Designing a minibinder against a mycobacterial DUF3060 protein

The target is a DUF3060 domain-containing protein from Mycobacteriaceae, and the sequence used may cover only one domain of it.

Target sequence: MKWTAWAGALLALAAGCLGGAATAHAVPGDIHIYGVHETHVLDCNGGTLFVNGVNVTIHAVGSCWAVTMQGSQNTVIAENIVNDVTVYGYDQTVYYHNGDPLLFDRGRELGMTNRLQRVPA

Starting binder, a 67-residue minibinder: QKKMTVKEIREFHRYVFLETVKAMKKKGMKVSSEFIERIYRMFGFRLDEELEYMRLRGEAVEEVEEA

A model of the two together, with the target as the first chain:
């Protein structure tokens, strides 16, 4: 979550410490990552992580409500995902240590390969 | 921190789409024009959803027409 607050462009790197910034409520504060060949460490803080990129790696600490990822060669390694994972594209990976989210691999419908699974910490 | 404009978001999504097709070709997948069209529609629907979501939350800036 963290978009919070306001209008800001919410980047994972936005001081990180604003990961919550203004609001702790039921409305998700979401993080949108637009990147190419980047690595991020961020806290979803109960919101949804949206990734649009190429060869982006994200270490998501804390708890994510959901992860939605589009592109190719992106990787998310999350501590916990609660509700769902949805992936559009090719050669992407979502690993999570905890949670029992619904897994939707939209690339699979087109014969594309992605990897969505729980893994040991 | 600067918000991305809708135009910048669309351009980035197009870049991601093209790089995805490129990655598939590098792996030896046959990528026919019909297959590309299906991928394009998939990415396009996702882009529309993302833009609407960001608009409702005030997280994307509308383009100023610069022509």
């Amino acid at each position: 979550m963290k978009w919070t607050a306001w209008a800001g462009a919410l980047l994972a790197l936005a001081a990180g410490c604003l990961g919550g910034a203004a609001t702790a409520h039921a409305v998700p504060g979401d993080i949108h990552i637009y990147g190419v060949h980047e690595t991020h460490v961020l806290d979803c803080n109960g919101g949804t992580l949206f990734v649009n990129g190429v060869n982006v790696t994200i270490h998501a600490v804390g708890s994510c409500w959901a992860v939605t990822m589009q592109g190719s060669q992106n990787t998310v390694i999350a501590e916990n995902i609660v509700n769902d994972v949805t992936v559009y594209g090719y050669d992407q990976t979502v690993y999570y240590h905890n949670g029992d989210p619904l897994l939707f691999d939209r690339g699979r419908e087109l014969g594309m390969t992605n990897r969505l699974q729980r893994v040991p910490a | 921190q600067k918000k991305m404009t809708v135009k910048e978001i669309r351009e980035f999504h197009r870049y991601v789409f093209l790089e995805t097709v490129k990655a598939m070709k590098k792996k030896g997948m046959k990528v026919s024009s019909e297959f590309i069209e299906r991928i394009y529609r998939m990415f396009g629907f996702r882009l529309d959803e993302e833009l609407e979501y960001m608009r409702l939350r005030g997280e994307a800036v509308e383009e100023v027409e610069e022509a």

The site is mostly strands and loops. The target's strands present aromatic residues (His32, Tyr34, Phe50, Tyr88), valines (Val36, Val54) and the polar Asn52 and Gln70. Its loops add Asp30, Ser72, Tyr90 and Met112, and a helix supplies Arg106 and Leu110. The binder lays two helices over this surface. All structures and outcomes here are computed, and none has been measured in the laboratory.

Each round makes substitutions in the binder and compares the result with the baseline, the best design up to that point.

Round 1 makes Ile9Val, and predicted binding is much stronger. Both side chains rest on target Tyr34 from the first helix, and the only loss elsewhere is the contact between binder Phe43 and target Gly71. The contacts do not explain so large a gain, though a side chain one carbon smaller may let the helix seat more comfortably. Val9 enters the baseline.

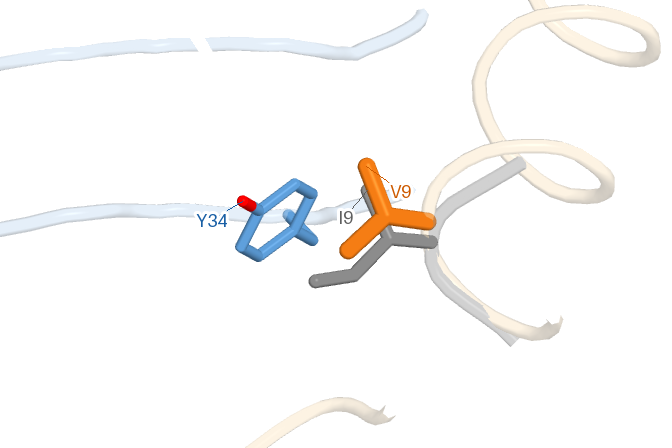
Ile9Val beside target Tyr34, with the old side chain gray, the new one orange and target residues blue. Throughout, dashed lines are the polar contacts of just the one model drawn; the text follows the consensus of the predictions, so the two can differ.

Round 2 tries Leu47Ile, which weakens predicted binding. Leu47, in the second helix, has no lasting target contact, and isoleucine only grazes target Gln70. Yet the binder shifts, and its His13 loses a hydrogen bond to target Asn52. Branching close to the backbone may disturb how the helices pack. Leu47 stays.

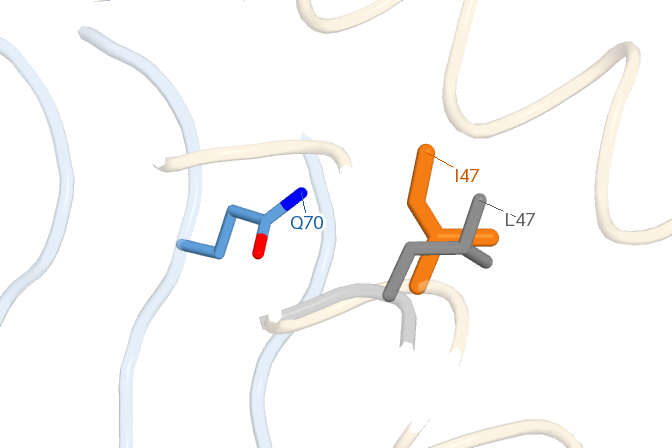
Leu47Ile near target Gln70.

Round 3 combines Met4Glu + His13Ser + Tyr15Ile + Met42Ile. Predicted binding is much weaker, and no reliable binding arrangement emerges. In the baseline, Met4 covers target Tyr34, His13 hydrogen-bonds to target Asn52 and Gln70, and Tyr15 lies on target Val36. Met42 reaches the target's Tyr88, Arg106, Leu110 and Met112. With both helices altered, no single cause can be identified, and the set is dropped.

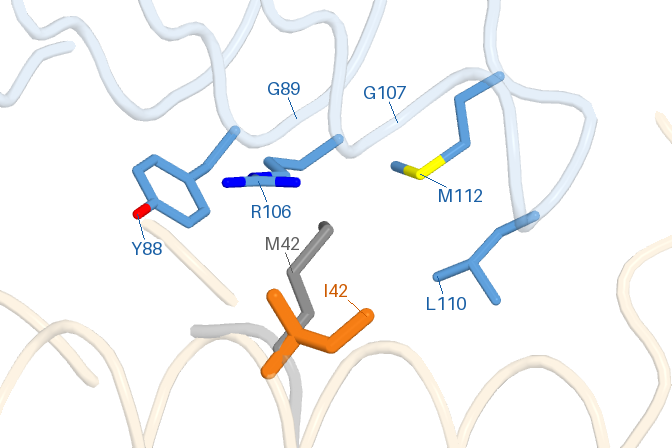
Met42Ile, overlaid on the earlier pose, with target Tyr88, Arg106, Leu110 and Met112.

In round 4, Lys27Asn + Arg38Ser + Phe43Tyr gives weaker predicted binding. Asn27 adds a hydrogen bond to target Tyr90, and Tyr43 adds one to the backbone of target Gly71. However, serine hardly reaches target Leu110, which Arg38 covers, and binder Met42 leaves target Met112. The new bonds may not repay the lost packing, since polar groups must shed water to form them. The baseline is unchanged.

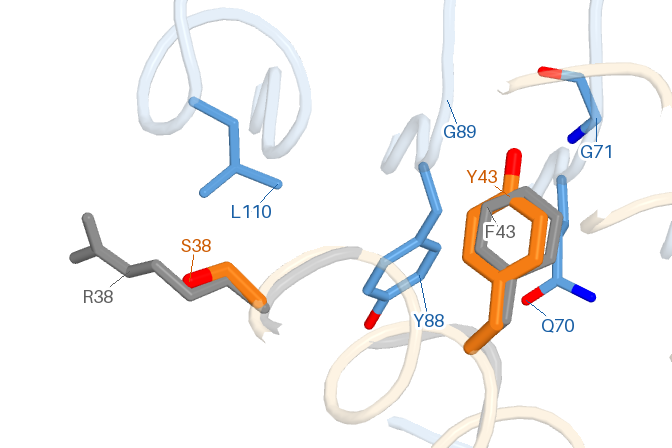
Phe43Tyr and Arg38Ser with target Gln70, Gly71, Tyr88, Gly89 and Leu110, the old binder overlaid on the new pose.

Round 5 brings Glu19Leu + Lys22Glu + Ala23Asn + Met29Glu, and predicted binding is stronger. Leu19 touches target Val36 as well as Val54, a nonpolar pair that should suit leucine better than a carboxylate. Asn23 trades alanine's contact with target Tyr90 for a hydrogen bond to target Ser72, which binder Thr20 now also bonds. Glu29, in the connecting loop, stays against target Tyr90 and adds a hydrogen bond to it. Position 22 remains off the interface. The credit cannot be divided, and all four substitutions carry forward.

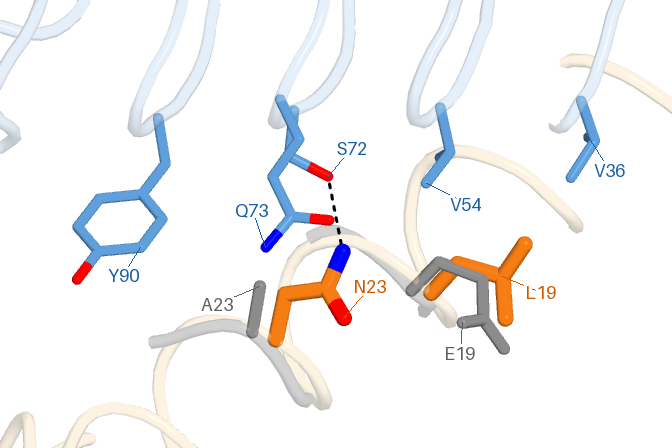
Ala23Asn and Glu19Leu with target Val36, Val54, Ser72, Gln73 and Tyr90.

Round 6 tests His13Asn + Phe35Leu + Arg46Thr + Glu59Gln, with weaker predicted binding as the result. Arg46 stretches across the target's Phe50, Thr68, Gln70 and Tyr88, whereas the short threonine only hydrogen-bonds to Gln70 and touches Tyr88. Asn13 lacks histidine's bonds to target Asn52 and Gln70 in this model, and Leu35 largely withdraws from target Leu110. Position 59 is peripheral in either form. Reduced coverage is a plausible cause, and nothing is kept.

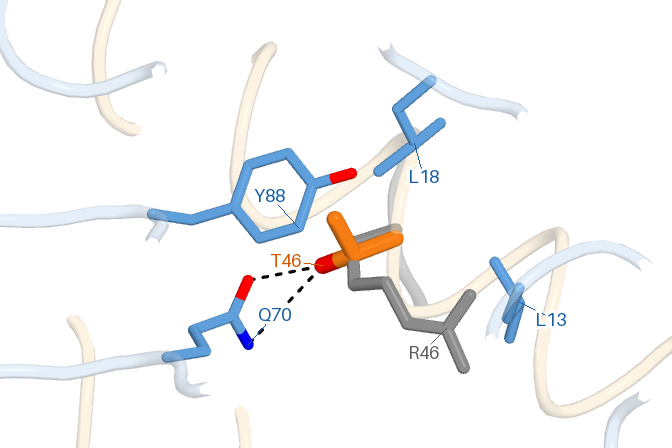
Arg46Thr with target Gln70 and Tyr88, the old binder overlaid on the new pose.

Round 7 makes Ile39Phe alone, and predicted binding weakens. Isoleucine sits on target Met112, and the ring extends to target Gly89 and Leu110 too. Meanwhile binder Phe43 loses target Gly71 and Gly89, and binder Tyr15 loses target Val36. The extra bulk seems to displace a neighbor from space that is already filled. Ile39 stays.

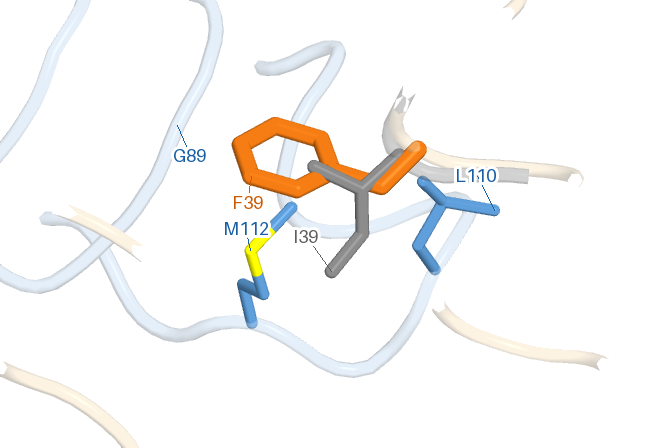
Ile39Phe with target Gly89, Leu110 and Met112, the old binder overlaid on the new pose.

With Gln1Arg + Asn23Trp + Met24Phe + Met42Val in round 8, predicted binding becomes much weaker. Trp23 gives up the bond to target Ser72 and instead meets target Gln73, Tyr90 and Asp91. Phe24 keeps methionine's partners, target Tyr90 and Met112, and Arg1 only brushes target Asp30. Val42 retains target Tyr88 and Leu110 but falls short of Arg106 and Met112. Methionine's reach may matter here, although this round does not isolate it. The set is discarded.

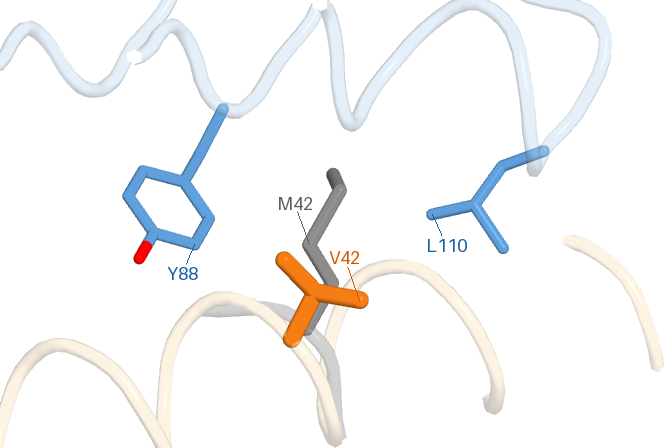
Met42Val with target Tyr88 and Leu110, the old binder overlaid on the new pose.

Round 9 introduces Lys27Leu + Arg46Tyr + Tyr53Phe, and predicted binding is much weaker. Leu27 still lies on target Tyr90, and Phe53 on target Phe50. Tyr46 keeps arginine's partners, adds target Asn52 and Met69, and hydrogen-bonds to the backbone of target Val51. At the same time, binder His13 loses its bond to target Asn52. The rigid ring may intrude on that polar network, so a wider footprint need not be a better one. The baseline stands.

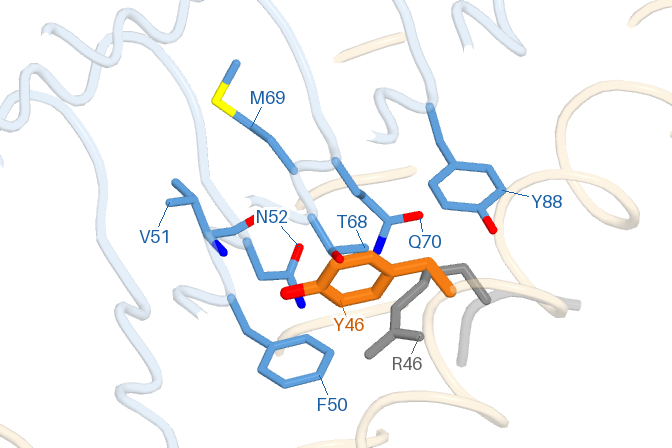
Arg46Tyr among target Phe50, Val51, Asn52, Thr68, Met69, Gln70 and Tyr88.

Round 10, Val9Met + Thr20Asn + Arg46Thr + Glu49Leu, gives much weaker predicted binding. Met9 still touches target Tyr34 but puts a larger side chain where round 1 favors a small one. Asn20 keeps a bond to target Ser72 and spreads to target Gly71 and Tyr90. Thr46 again loses target Phe50 and Thr68, while Leu49 swaps a faint contact with target Tyr88 for target Trp6, outside the main site. Positions 9 and 46 are reasonable suspects, and none of the four is retained.

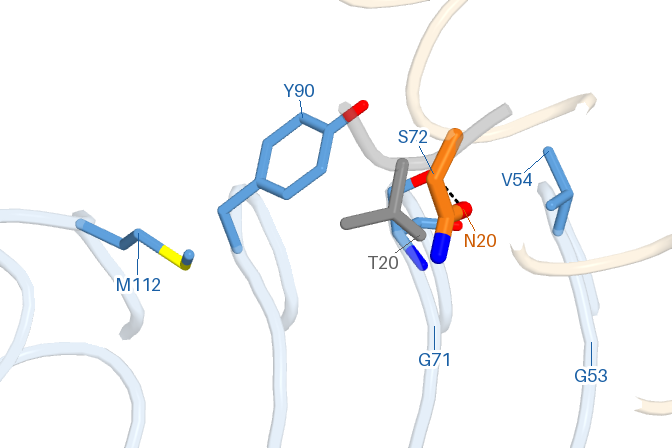
Thr20Asn with target Gly71, Ser72 and Tyr90.

Round 11 applies Lys2Leu + Asn23Pro + Phe45Lys + Arg57Glu. Predicted binding is much weaker. Pro23 loses the bond to target Ser72, and proline, having no backbone amide hydrogen, is likely to distort the first helix. Lys45 gives up light contacts with target Tyr88 and Arg106, and Glu57 removes a salt bridge to target Asp30. Position 2 makes no steady contact either way. The binder moves, the cause stays unresolved, and the set is dropped.

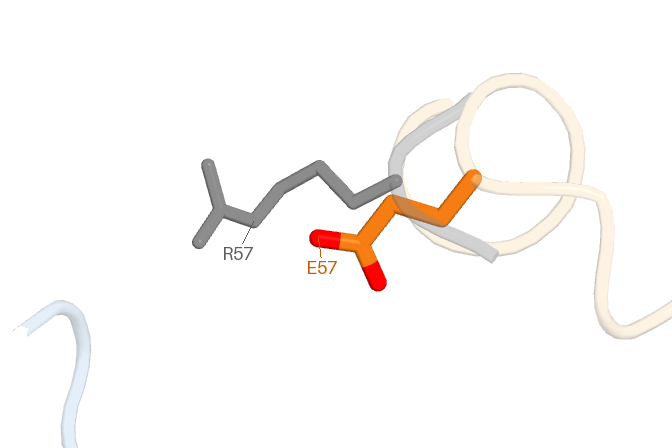
Arg57Glu, the old binder overlaid on the new pose, with no target residue near enough to draw.

Phe45Ala, alone in round 12, makes predicted binding much weaker. The ring only skims target Tyr88 and Arg106, so its own contacts hardly account for this. With alanine, however, the binder shifts: its Phe12 and His13 lose interactions with target Asn52, and its Arg46 leaves target Phe50. Phe45 may brace the second helix or its placement, which would also fit the lysine result in round 11. It stays.

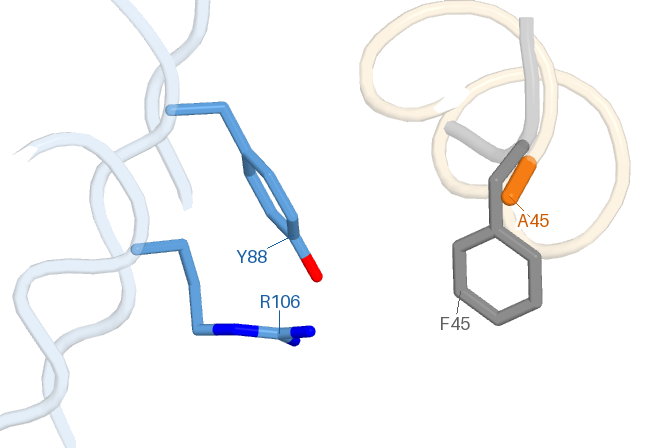
Phe45Ala with target Tyr88 and Arg106.

Round 13 combines Phe12Ile + Thr20Glu + Arg38Trp + Arg46Asn, and predicted binding is much weaker, with no dependable model of the complex. The baseline's Phe12 spans target Tyr34, Gly35, Val36 and Asn52, a surface that probably suits a flat ring because glycine leaves the backbone exposed. Also replaced are the threonine bonded to target Ser72, the arginine on target Leu110 and the far-reaching Arg46. Any of these could be responsible, and none carries forward.

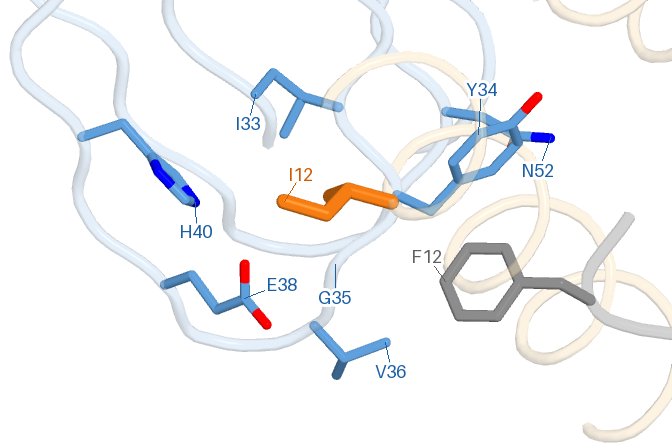
Phe12Ile, overlaid on the earlier pose, with target Tyr34, Gly35, Val36 and Asn52.

In round 14, His13Asn + Arg57Glu + Ala67Glu strengthens predicted binding. Unlike in round 6, Asn13 hydrogen-bonds to target Asn52 and Gln70, as histidine does; an amide can both donate and accept such bonds. Glu57 loses the salt bridge to target Asp30, and position 67 stays away from the target. The binder resettles, with its Phe12 reaching target Gly53 and its Glu50 bonding to target His32. The source of the gain is unclear, but two of these substitutions appear in earlier, weaker sets, so a group's result does not condemn each member. All three join the baseline.

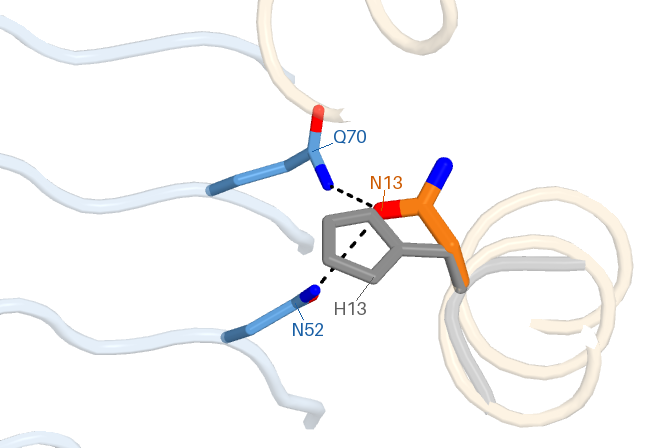
His13Asn with target Asn52 and Gln70, the old binder overlaid on the new pose.

Round 15 tries Gln1His + Val16Ser + Leu19Tyr + Leu56Phe. Predicted binding is much weaker, and the binder finds no convincing placement. In the baseline, Val16 fits against target Asn52 and Gly53, and Leu19 against target Val36 and Val54, while positions 1 and 56 have little or no contact. A polar serine and a bulky tyrosine may spoil this close aliphatic packing. The baseline is kept.

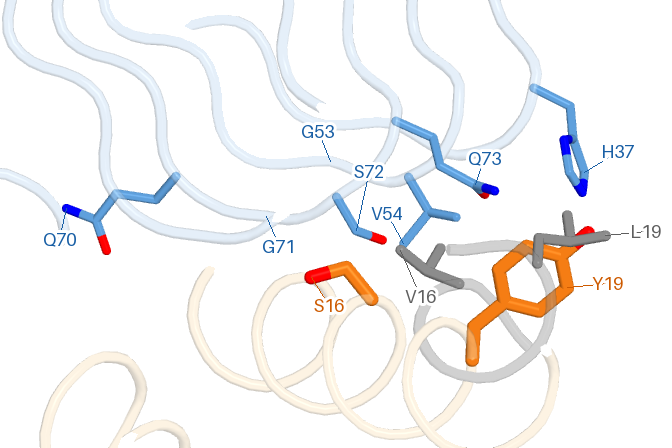
Val16Ser and Leu19Tyr with target Gly53, Val54, Gly71 and Ser72.

Gln1Leu + Met4Tyr + Val16His + Glu29Tyr, in round 16, yields much weaker predicted binding and no trustworthy placement. The set replaces the methionine on target Tyr34 and the glutamate bonded to target Tyr90, along with the marginal Gln1. Histidine at 16 is larger and more polar than valine. Together with round 15, this suggests a need for a compact nonpolar residue there, though neither round isolates it. The set is dropped.

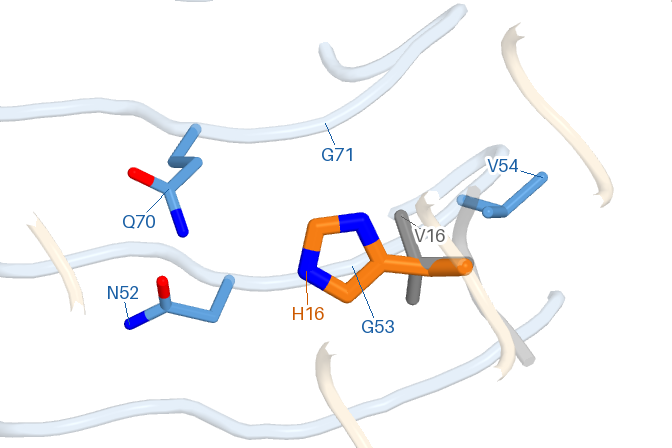
Val16His with target Asn52, Gly53, Val54, Gln70 and Gly71.

Round 17 makes Val9Ile, and predicted binding is much weaker. Target Tyr34 remains the partner, but the binder shifts, and its Phe12, Met42 and Phe45 lose target Asn52, Met112 and Tyr88, respectively. This mirrors round 1 in a different background and supports the inference that size at position 9 affects how the whole binder sits. Val9 stays.

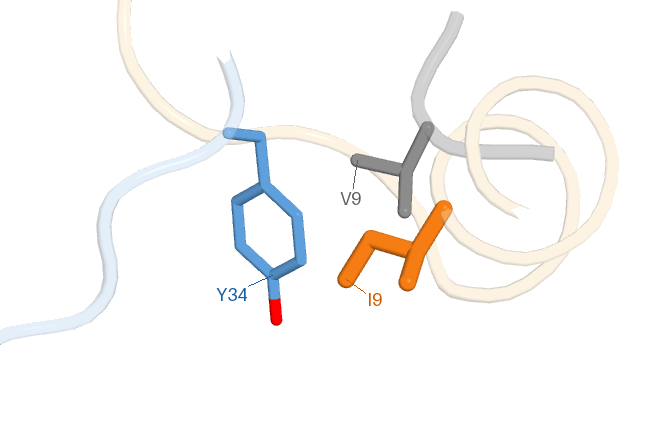
Val9Ile beside target Tyr34.

Round 18 tests Tyr15Lys + Arg46Thr + Ala60Val, for which predicted binding is much weaker. Lys15 scarcely reaches target Val36, where the tyrosine ring packs. Thr46 once more bonds to target Gln70 but leaves target Phe50 and Thr68, and position 60 has no steady contact. The binder shifts, drawing its Phe12 off target Asn52 and Gly53. Lost packing on both helices is a likely reason, and the baseline holds.

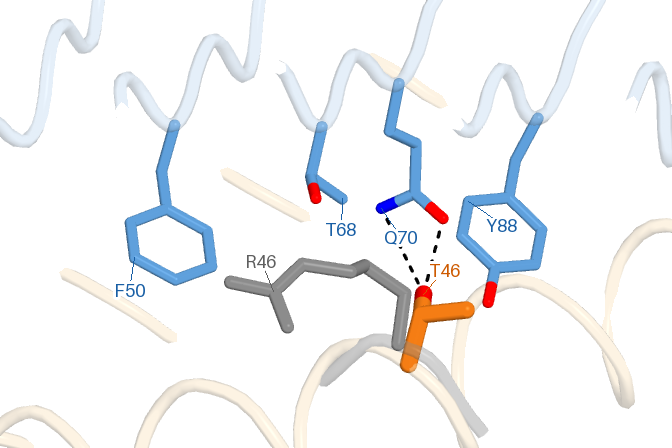
Arg46Thr with target Phe50, Thr68, Gln70 and Tyr88.

The best design overall comes from round 14 and carries Ile9Val + His13Asn + Glu19Leu + Lys22Glu + Ala23Asn + Met29Glu + Arg57Glu + Ala67Glu. Its predicted binding is much stronger than the starting binder's, and its interface is modelled with confidence.

Final sequence: QKKMTVKEVREFNRYVFLLTVENMKKKGEKVSSEFIERIYRMFGFRLDEELEYMRLEGEAVEEVEEE

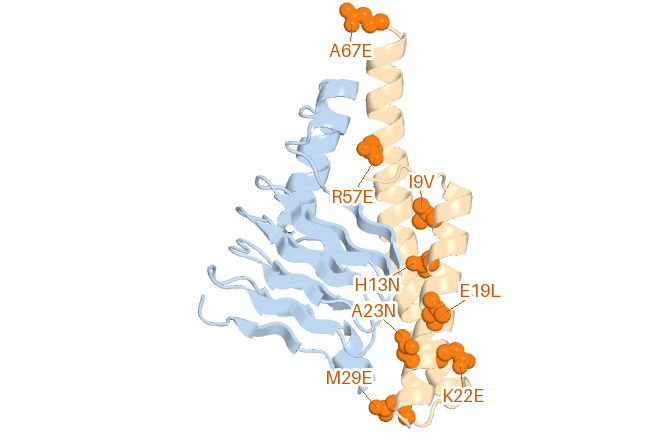
The final complex, with the target pale blue, the binder pale orange and side chains that differ from the start as orange spheres.

On the binder's first helix, the predictions favor a small valine at 9 against target Tyr34, a flat ring at 12 over target Gly35, and nonpolar packing from Tyr15, Val16 and Leu19 around target Val36, Gly53 and Val54. Polar side chains suit the polar patches: binder Asn13 pairs with target Asn52 and Gln70, binder Thr20 and Asn23 with target Ser72, and the loop's Glu29 with target Tyr90.

On the second helix, they favor Ile39 and a long, flexible Met42 near target Met112, Phe43 over target Gly71 and Gly89, and Arg46 across target Phe50 to Tyr88. Every set that replaces Arg46 has weaker predicted binding, although it is never changed alone. Phe45 and Leu47 are worth keeping despite little direct contact, whereas the salt bridge from position 57 appears dispensable.

The firmest evidence comes from single substitutions at 9, 39, 45 and 47, and the other preferences are inferred from groups. The predictions argue against added bulk at 9 or 39, removing the ring at 45 and isoleucine at 47. Less certainly, they argue against polar residues at 16, shorter ones at 42 or 46, and any new contact that dislodges a neighbor already well placed.